The target is a recombinase domain-containing protein from Oscillospiraceae, or possibly one domain of it.

Target sequence: MIVKLSPLESKIFGKVCYGFRRDKNKSVETVEPEAEIVREIFGLYLSGNSLEKIQEHLRKQGIPSPSGRTVWSRDVLNKLLNNYKYTFGVIDHTTYFAVEEMKSNRCRNPNRNIEDDEEWNVQVNLNYYGPTL

The binder is a nanobody, numbered sequentially along its chain rather than by an antibody scheme.

Starting sequence: EVQLVESGGGLVQPGGSLRLSCVGSGRTDSIFSMGWYRQAPGQEPEFLARIRGSGATYYADSVKGRFTISRDLAKSTVYLQMDYLKPEDTAVYYCNALLSDTWRNAWGQGTQVTVSS

In silico complex, binder last:
């Protein structure tokens, strides 16, 4: 569902970025197919996926980067995860600050890669389809 | 806690068609998006198609123009219409749901599709 910012919010928003547009009245609103991708990126990051796993996920699904490239660079993903503008109708503040804290923790321990194996291990599921072990 | 059940697989001749269904149950209000993957023996899993909350659809290049994902929101059901099937489409097809409460995947048990003359 499209989220429209108030006139005051639209005035202070500044330059639009991936997930947003201005209508002909200069009001900022979400571009929902793009906003969904942003929500997914934040959620996948919070669940412990590495940026490389997120890059590969987006590439495999044919989701173009904000500039239209076939691969989302790490820099683009990092900028997206740091962009407070997404708190204006894409993600809530709790999600934004949880990601900020998780990024700080990963910087202190850069080789930690929590839960990478669980999200994309389809081969385990192929050999066992009963309750998870 | 979302359960996914696929159906509609079977044996089909090359050039034929199949329609797969995937019914979600349990906490279906937590479903962020639904999609389809497949895996042939000895191969890595392959993304095929996904539909997200806005209705936006996404396809792997290998199936664009032949496969169509659709949904029935009232039934928490997603479909994969597969046309012009080829022997290389032979695989186990899995339904997938991305859950917005955990951002983890739920997987179905899979349904076999065999394309053989």
């Amino acid at each position: 569902m499209i989220v429209k910012l108030s006139p005051l919010e639209s005035k202070i928003f500044g330059k639009v970025c991936y997930g947003f547009r201005r209508d002909k009245n200069k009001s900022v609103e979400t571009v929902e197919p793009e906003a969904e991708i942003v929500r997914e990126i934040f959620g996948l990051y919070l669940s412990g996926n590495s940026l490389e796993k997120i890059q590969e996920h987006l590439r495999k699904q044919g989701i173009p980067s904000p500039s239209g490239r076939t691969v989302w660079s790490r820099d683009v993903l990092n900028k997206l995860l740091n962009n407070y503008k997404y708190t204006f109708g894409v993600i809530d503040h709790t999600t934004y600050f949880a990601v900020e804290e998780m990024k700080s923790n990963r910087c202190r321990n850069p080789n930690r890669n929590i839960e990478d194996d669980e999200e994309w291990n389809v081969q385990v599921n192929l050999n066992y389809y009963g309750p998870t072990l | 806690e979302v359960q996914l059940v696929e159906s509609g697989g079977g044996l089909v001749q090359p050039g034929g068609s199949l329609r797969l269904s995937c019914v979600g149950s349990g906490r279906t209000d937590s479903i962020f998006s639904m999609g389809w993957y497949r895996q042939a023996p000895g191969q890595e899993p392959e993304f095929l198609a996904r539909i997200r909350g806005s209705g936006a659809t996404y396809y792997a290049d290998s199936v664009k123009g032949r496969f169509t994902i659709s949904r029935d929101l009232a039934k928490s059901t997603v479909y994969l219409q597969m046309d012009y099937l080829k022997p290389e489409d032979t695989a186990v097809y899995y339904c997938n749901a991305l859950l917005s409460d955990t951002w983890r995947n739920a997987w179905g048990q899979g349904t076999q599709v065999t394309v053989s003359s």

The target's site is mostly helical. It offers acidic Glu36 and Glu40, polar Gln61, and nonpolar Pro33, Ile37 and Ile63. All structures and binding effects here come from calculation, not experiment. Each candidate makes substitutions in the reference, the best binder so far.

## Candidate 1: Arg104

Does asparagine in place of Arg104 make a stronger or weaker binder? Prediction: much weaker.

This CDR3 arginine only grazes target Glu118, yet the candidate has no reliable pose. Losing positive charge near an acidic target may matter, but so faint a contact explains little.

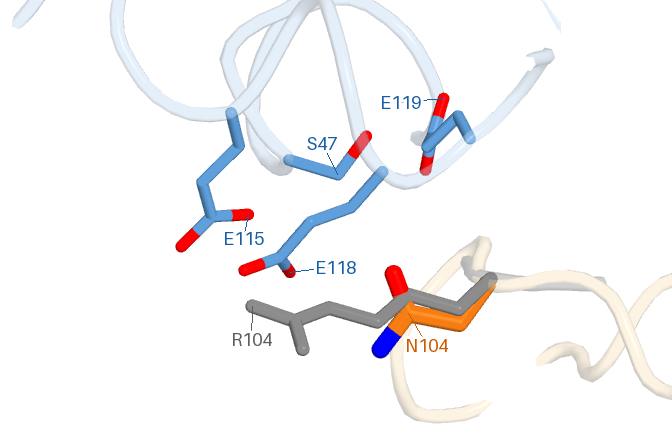
Asparagine in place of Arg104, overlaid on the earlier pose near target Glu118, with the old side chain gray, the new one orange and target residues blue. Each close-up shows one of several predicted models, with close polar atoms joined by dashes; only those that persist from model to model count as bonds in the text.

## Candidate 2: Ser54

Does tyrosine in place of Ser54 tend to improve or spoil binding? Prediction: it spoils it badly.

In CDR2, Ser54 hydrogen-bonds to target Glu36 through both backbone and side chain. With tyrosine, no convincing complex forms, perhaps because the ring cannot fit that close arrangement.

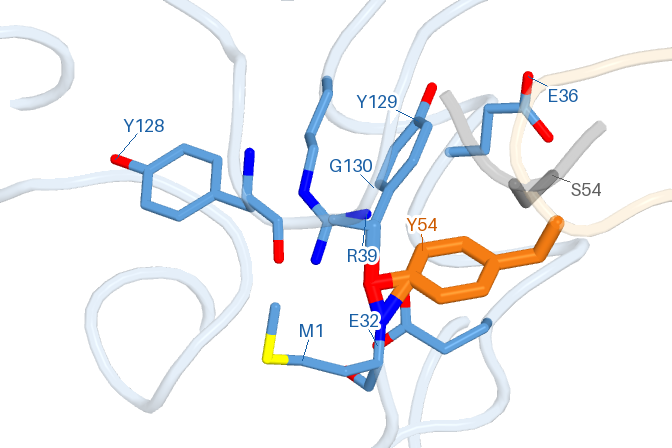
Tyrosine in place of Ser54, near target Glu32, Glu36 and Arg39.

## Candidate 3: Ser54

Could proline in place of Ser54 give a tighter hold? Prediction: no, a far looser one.

Proline has neither the hydroxyl nor the backbone NH that serine can offer target Glu36, which plausibly explains why the pose becomes uncertain.

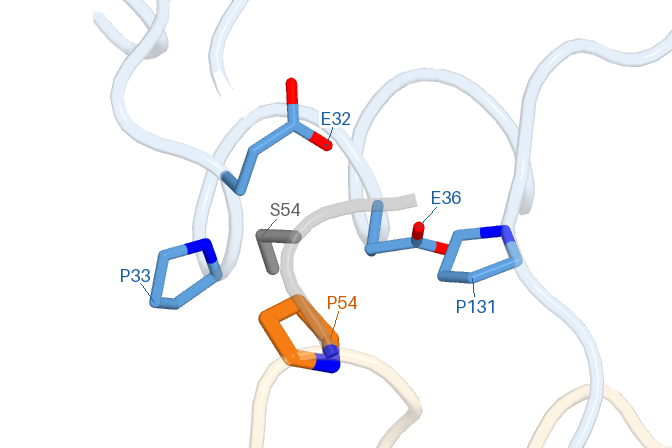
Proline in place of Ser54, near target Pro33 and Glu36.

## Candidate 4: Tyr58

Does glutamine in place of Tyr58 strengthen the binder's hold? Prediction: no, binding gets weaker.

The CDR2 tyrosine rests against target Ile63. Flexible, polar glutamine is probably a poorer partner for that nonpolar side chain, and no dependable pose emerges.

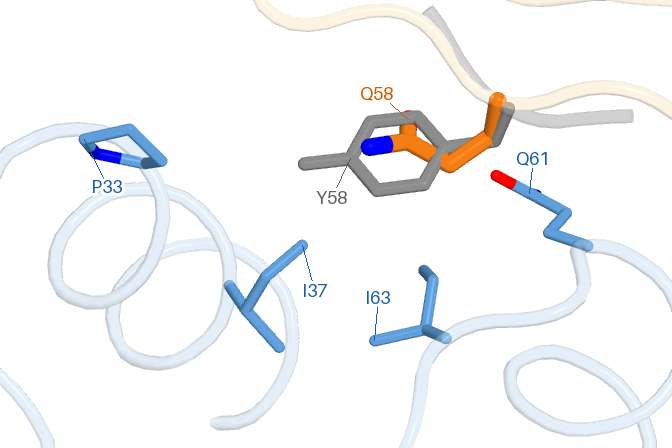
Glutamine in place of Tyr58, near target Ile37 and Ile63.

## Candidate 5: Arg52 and Arg104

Do threonine in place of Arg52 and lysine in place of Arg104 favour binding or disfavour it? Prediction: they favour it.

Arg52 in CDR2 lies against target Glu36 and Ile37, forms a salt bridge with Glu40 and hydrogen-bonds to Gln61. The smaller Thr52 hydrogen-bonds to Glu36 instead. The pose shifts, and binder Arg50 takes over the bonds to Glu40 and Gln61, while binder Phe32 loses touch with target Arg39. Lys104 stays positive but has no lasting contact.

The handover to Arg50 may explain the gain, though neither substitution is tested alone. This candidate becomes the reference.

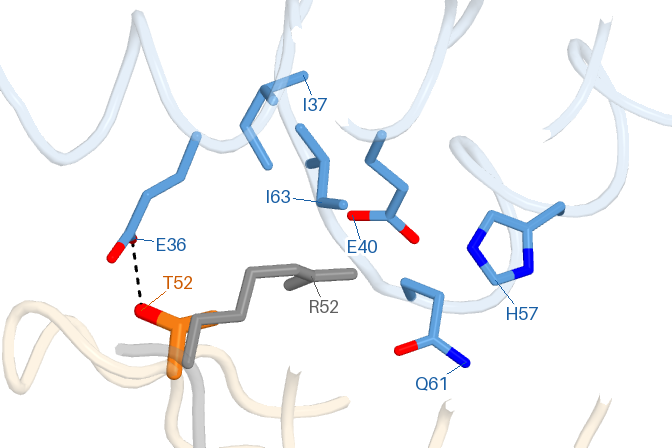
Threonine in place of Arg52, near target Glu36, Glu40 and Gln61.

## Candidate 6: Arg50, Thr52 and Leu98

Would tyrosine in place of Arg50, arginine in place of Thr52 and asparagine in place of Leu98 mature affinity? Prediction: no, they erode it sharply.

The set removes Arg50's salt bridge, Thr52's hydrogen bond and CDR3 Leu98's packing against target Glu40. Restoring Arg52 does not rescue a credible pose, and the blame cannot be divided.

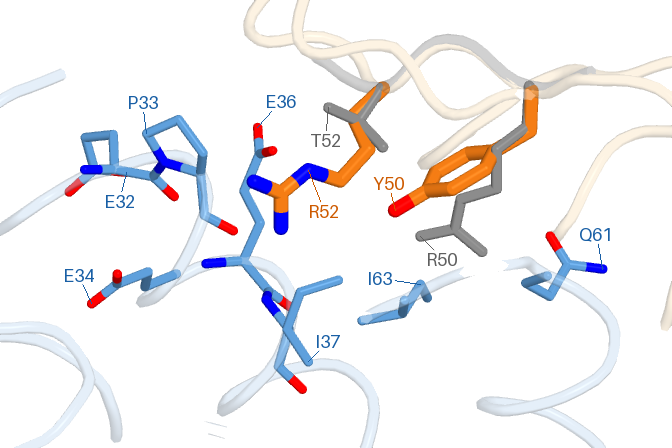
Tyrosine in place of Arg50 and arginine in place of Thr52, overlaid on the earlier pose near target Glu36, Ile37 and Gln61.

## Candidate 7: Phe32

Does histidine in place of Phe32 make a stronger or weaker binder? Prediction: much weaker.

In CDR1, Phe32 lies across target Glu36 and Glu40. The smaller, more polar histidine might cover them less well in this reference, but there is no trustworthy pose to show why.

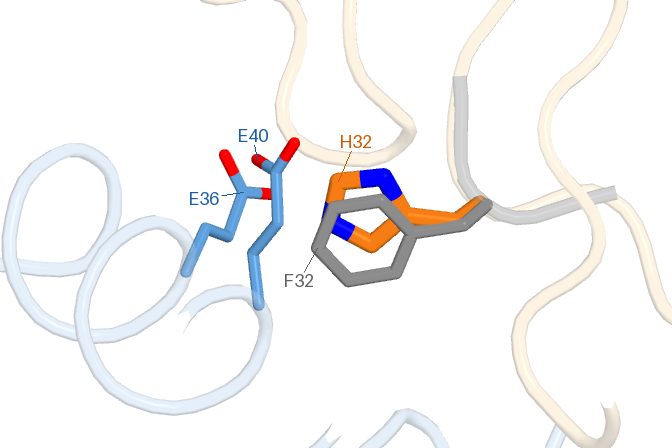
Histidine in place of Phe32, overlaid on the earlier pose near target Glu36 and Glu40.

## Candidate 8: Arg50, Thr52 and Tyr58

Do glutamine in place of Arg50, serine in place of Thr52 and phenylalanine in place of Tyr58 improve or spoil binding? Prediction: they spoil it badly.

No clear binding mode remains. Serine keeps a hydroxyl and phenylalanine a ring, but neutral glutamine cannot form a salt bridge with target Glu40. That makes it the likeliest culprit, though an unproven one.

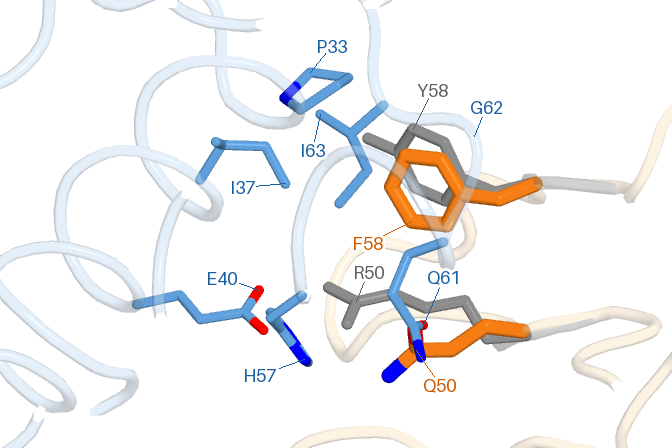
Phenylalanine in place of Tyr58 and glutamine in place of Arg50, overlaid on the earlier pose near target Glu40, Gln61 and Ile63.

## Candidate 9: Asn105

Could phenylalanine in place of Asn105 give a tighter hold? Prediction: yes, a tighter hold.

Asn105 in CDR3 has no consistent partner, whereas phenylalanine settles against target His57. Binder Arg50 also gains contact with target Ile63. The ring seems to add buried surface without sacrificing an existing bond. This candidate is the new reference.

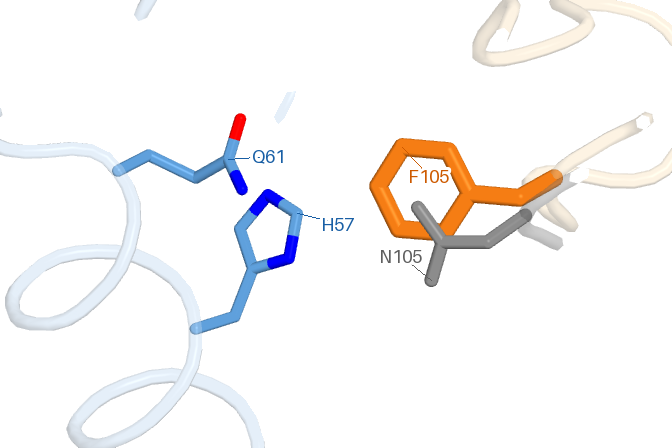
Phenylalanine in place of Asn105, near target His57 and Gln61.

## Candidate 10: Ser54

Does arginine in place of Ser54 strengthen the binder's hold? Prediction: no, binding gets far weaker.

A positive charge might seem suited to target Glu36, but the candidate finds no reliable pose. As with tyrosine and proline, losing serine's compact hydrogen-bonding geometry appears costly.

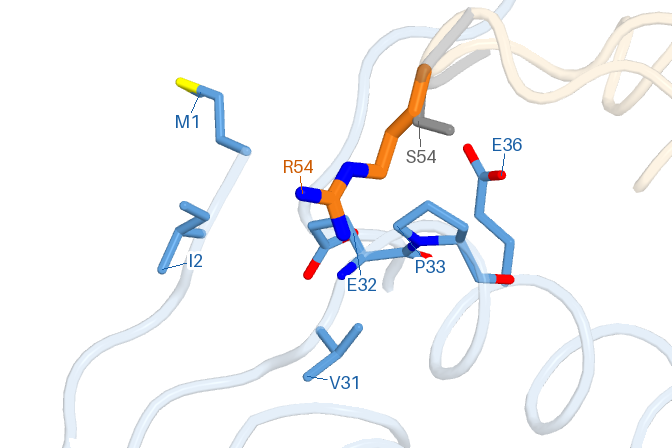
Arginine in place of Ser54, overlaid on the earlier pose near target Glu32 and Glu36.

## Candidate 11: Phe32, Tyr58 and Phe105

Do tryptophan in place of Phe32, methionine in place of Tyr58 and tyrosine in place of Phe105 favour binding or disfavour it? Prediction: they strongly disfavour it.

Trp32 keeps the contacts with target Glu36 and Glu40, reaches Arg39, Leu126 and Tyr129, and hydrogen-bonds to Glu40 and Thr132. Met58 keeps target Ile63 but trades Pro64 for Ile37. Tyr105 adds hydrogen bonds to target His57 and Gln61. These contacts do not explain the loss, a reminder that touching more need not mean fitting better.

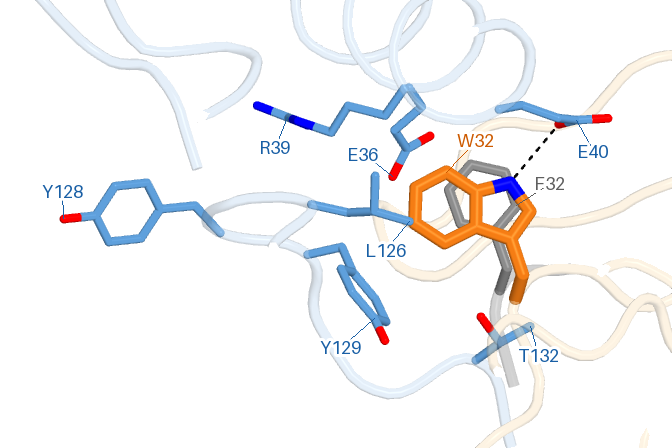
Tryptophan in place of Phe32, near target Glu36, Arg39, Glu40 and Tyr129.

## Candidate 12: Thr28, Phe32 and Ser33

Would isoleucine in place of Thr28, histidine in place of Phe32 and alanine in place of Ser33 mature affinity? Prediction: yes, they mature it.

His32 preserves the packing on target Glu36 and Glu40 and adds hydrogen bonds to Glu40 and the Glu36 backbone. Thr28's faint contact with the target's C-terminus disappears, and neither Ile28 nor Ala33 has a steady partner. In CDR3, Thr102 gains a backbone hydrogen bond to target Ser47, and Trp103 reaches target Arg39.

Histidine alone fared poorly in candidate 7, so context evidently matters, whether from its new CDR1 neighbours or from Phe105. The whole set enters the reference.

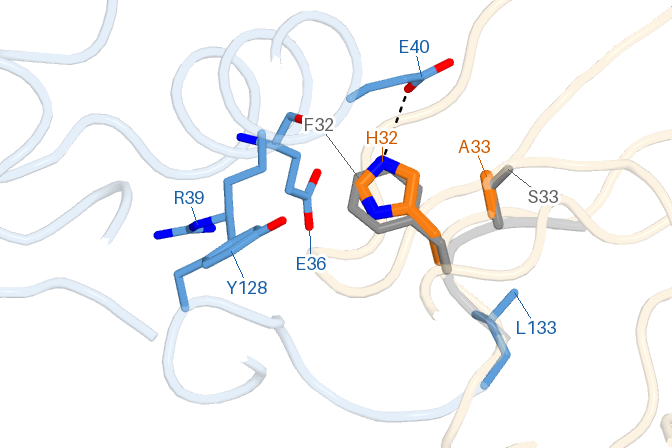
Histidine in place of Phe32 and alanine in place of Ser33, near target Glu36, Arg39 and Glu40.

## Candidate 13: Thr52, Gly53 and Trp103

Do arginine in place of Thr52, tryptophan in place of Gly53 and arginine in place of Trp103 make a stronger or weaker binder? Prediction: much weaker.

Trp103 covers target Arg39, Glu40, Gly43 and Leu44, while Thr52 and Gly53 sit by target Glu36. Either losing that broad ring or crowding CDR2 could explain why no dependable pose remains.

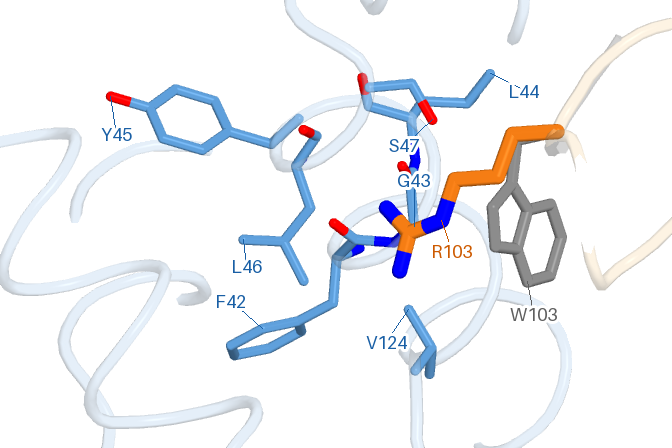
Arginine in place of Trp103, overlaid on the earlier pose near target Gly43, Leu44 and Ser47.

## Candidate 14: Ile28, Gly53 and Ser54

Do valine in place of Ile28, alanine in place of Gly53 and histidine in place of Ser54 improve or spoil binding? Prediction: they spoil it badly.

Val28 remains unengaged, and Ala53, like glycine, just brushes target Glu36. His54 retains hydrogen bonding to Glu36 and reaches target Met1 and Glu32, but the pose moves. The CDR2 turn may need its small residues, although the contacts alone do not account for the drop.

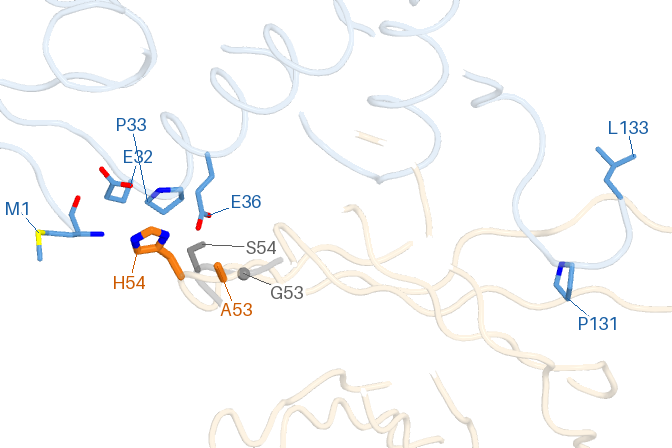
Histidine in place of Ser54 and alanine in place of Gly53, near target Met1, Glu32 and Glu36.

## Candidate 15: Ser100

Could leucine in place of Ser100 give a tighter hold? Prediction: no, a far looser one.

Neither side chain engages the target consistently, but the pose shifts and binder Trp103 loses target Leu44. Leucine may act indirectly by reshaping CDR3.

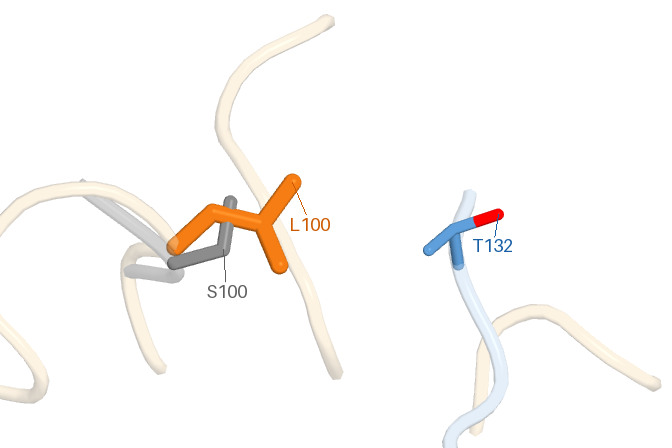
Leucine in place of Ser100 near target Thr132, with the old binder overlaid on the new pose.

## What this target wants

Candidate 12 is the best overall, with a confidently modelled interface and far better predicted binding than the start. It carries forward Ile28, His32, Ala33, Thr52, Lys104 and Phe105.

Final sequence: EVQLVESGGGLVQPGGSLRLSCVGSGRIDSIHAMGWYRQAPGQEPEFLARITGSGATYYADSVKGRFTISRDLAKSTVYLQMDYLKPEDTAVYYCNALLSDTWKFAWGQGTQVTVSS

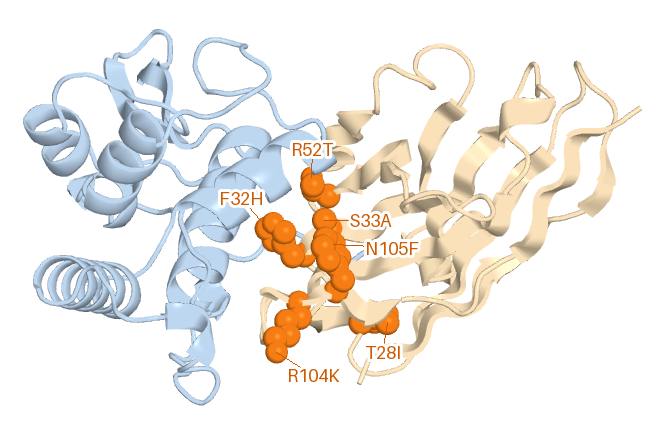
The final complex, with the target pale blue, the binder pale orange and side chains that differ from the start as orange spheres.

The predictions favour small hydroxyl side chains at binder positions 52 and 54 to meet target Glu36, and arginine at 50 to engage target Glu40 and Gln61. Binder His32 bonds to the same acidic patch, but is favoured only in its final sequence context.

Around this polar centre, they favour rings: binder Tyr58 on target Ile63 and Pro64, Trp103 along the helix from target Arg39 to Leu44, and Phe105 on target His57. Binder Leu98 adds packing on target Glu40, while framework Tyr37 and Phe47 meet target Gln61.

The predictions argue against bulk or proline at 54, glutamine at 58 and, less certainly, removing the charge at 50. Even positions with little contact need care, since leucine at 100 and asparagine at 104 are each predicted to weaken binding greatly.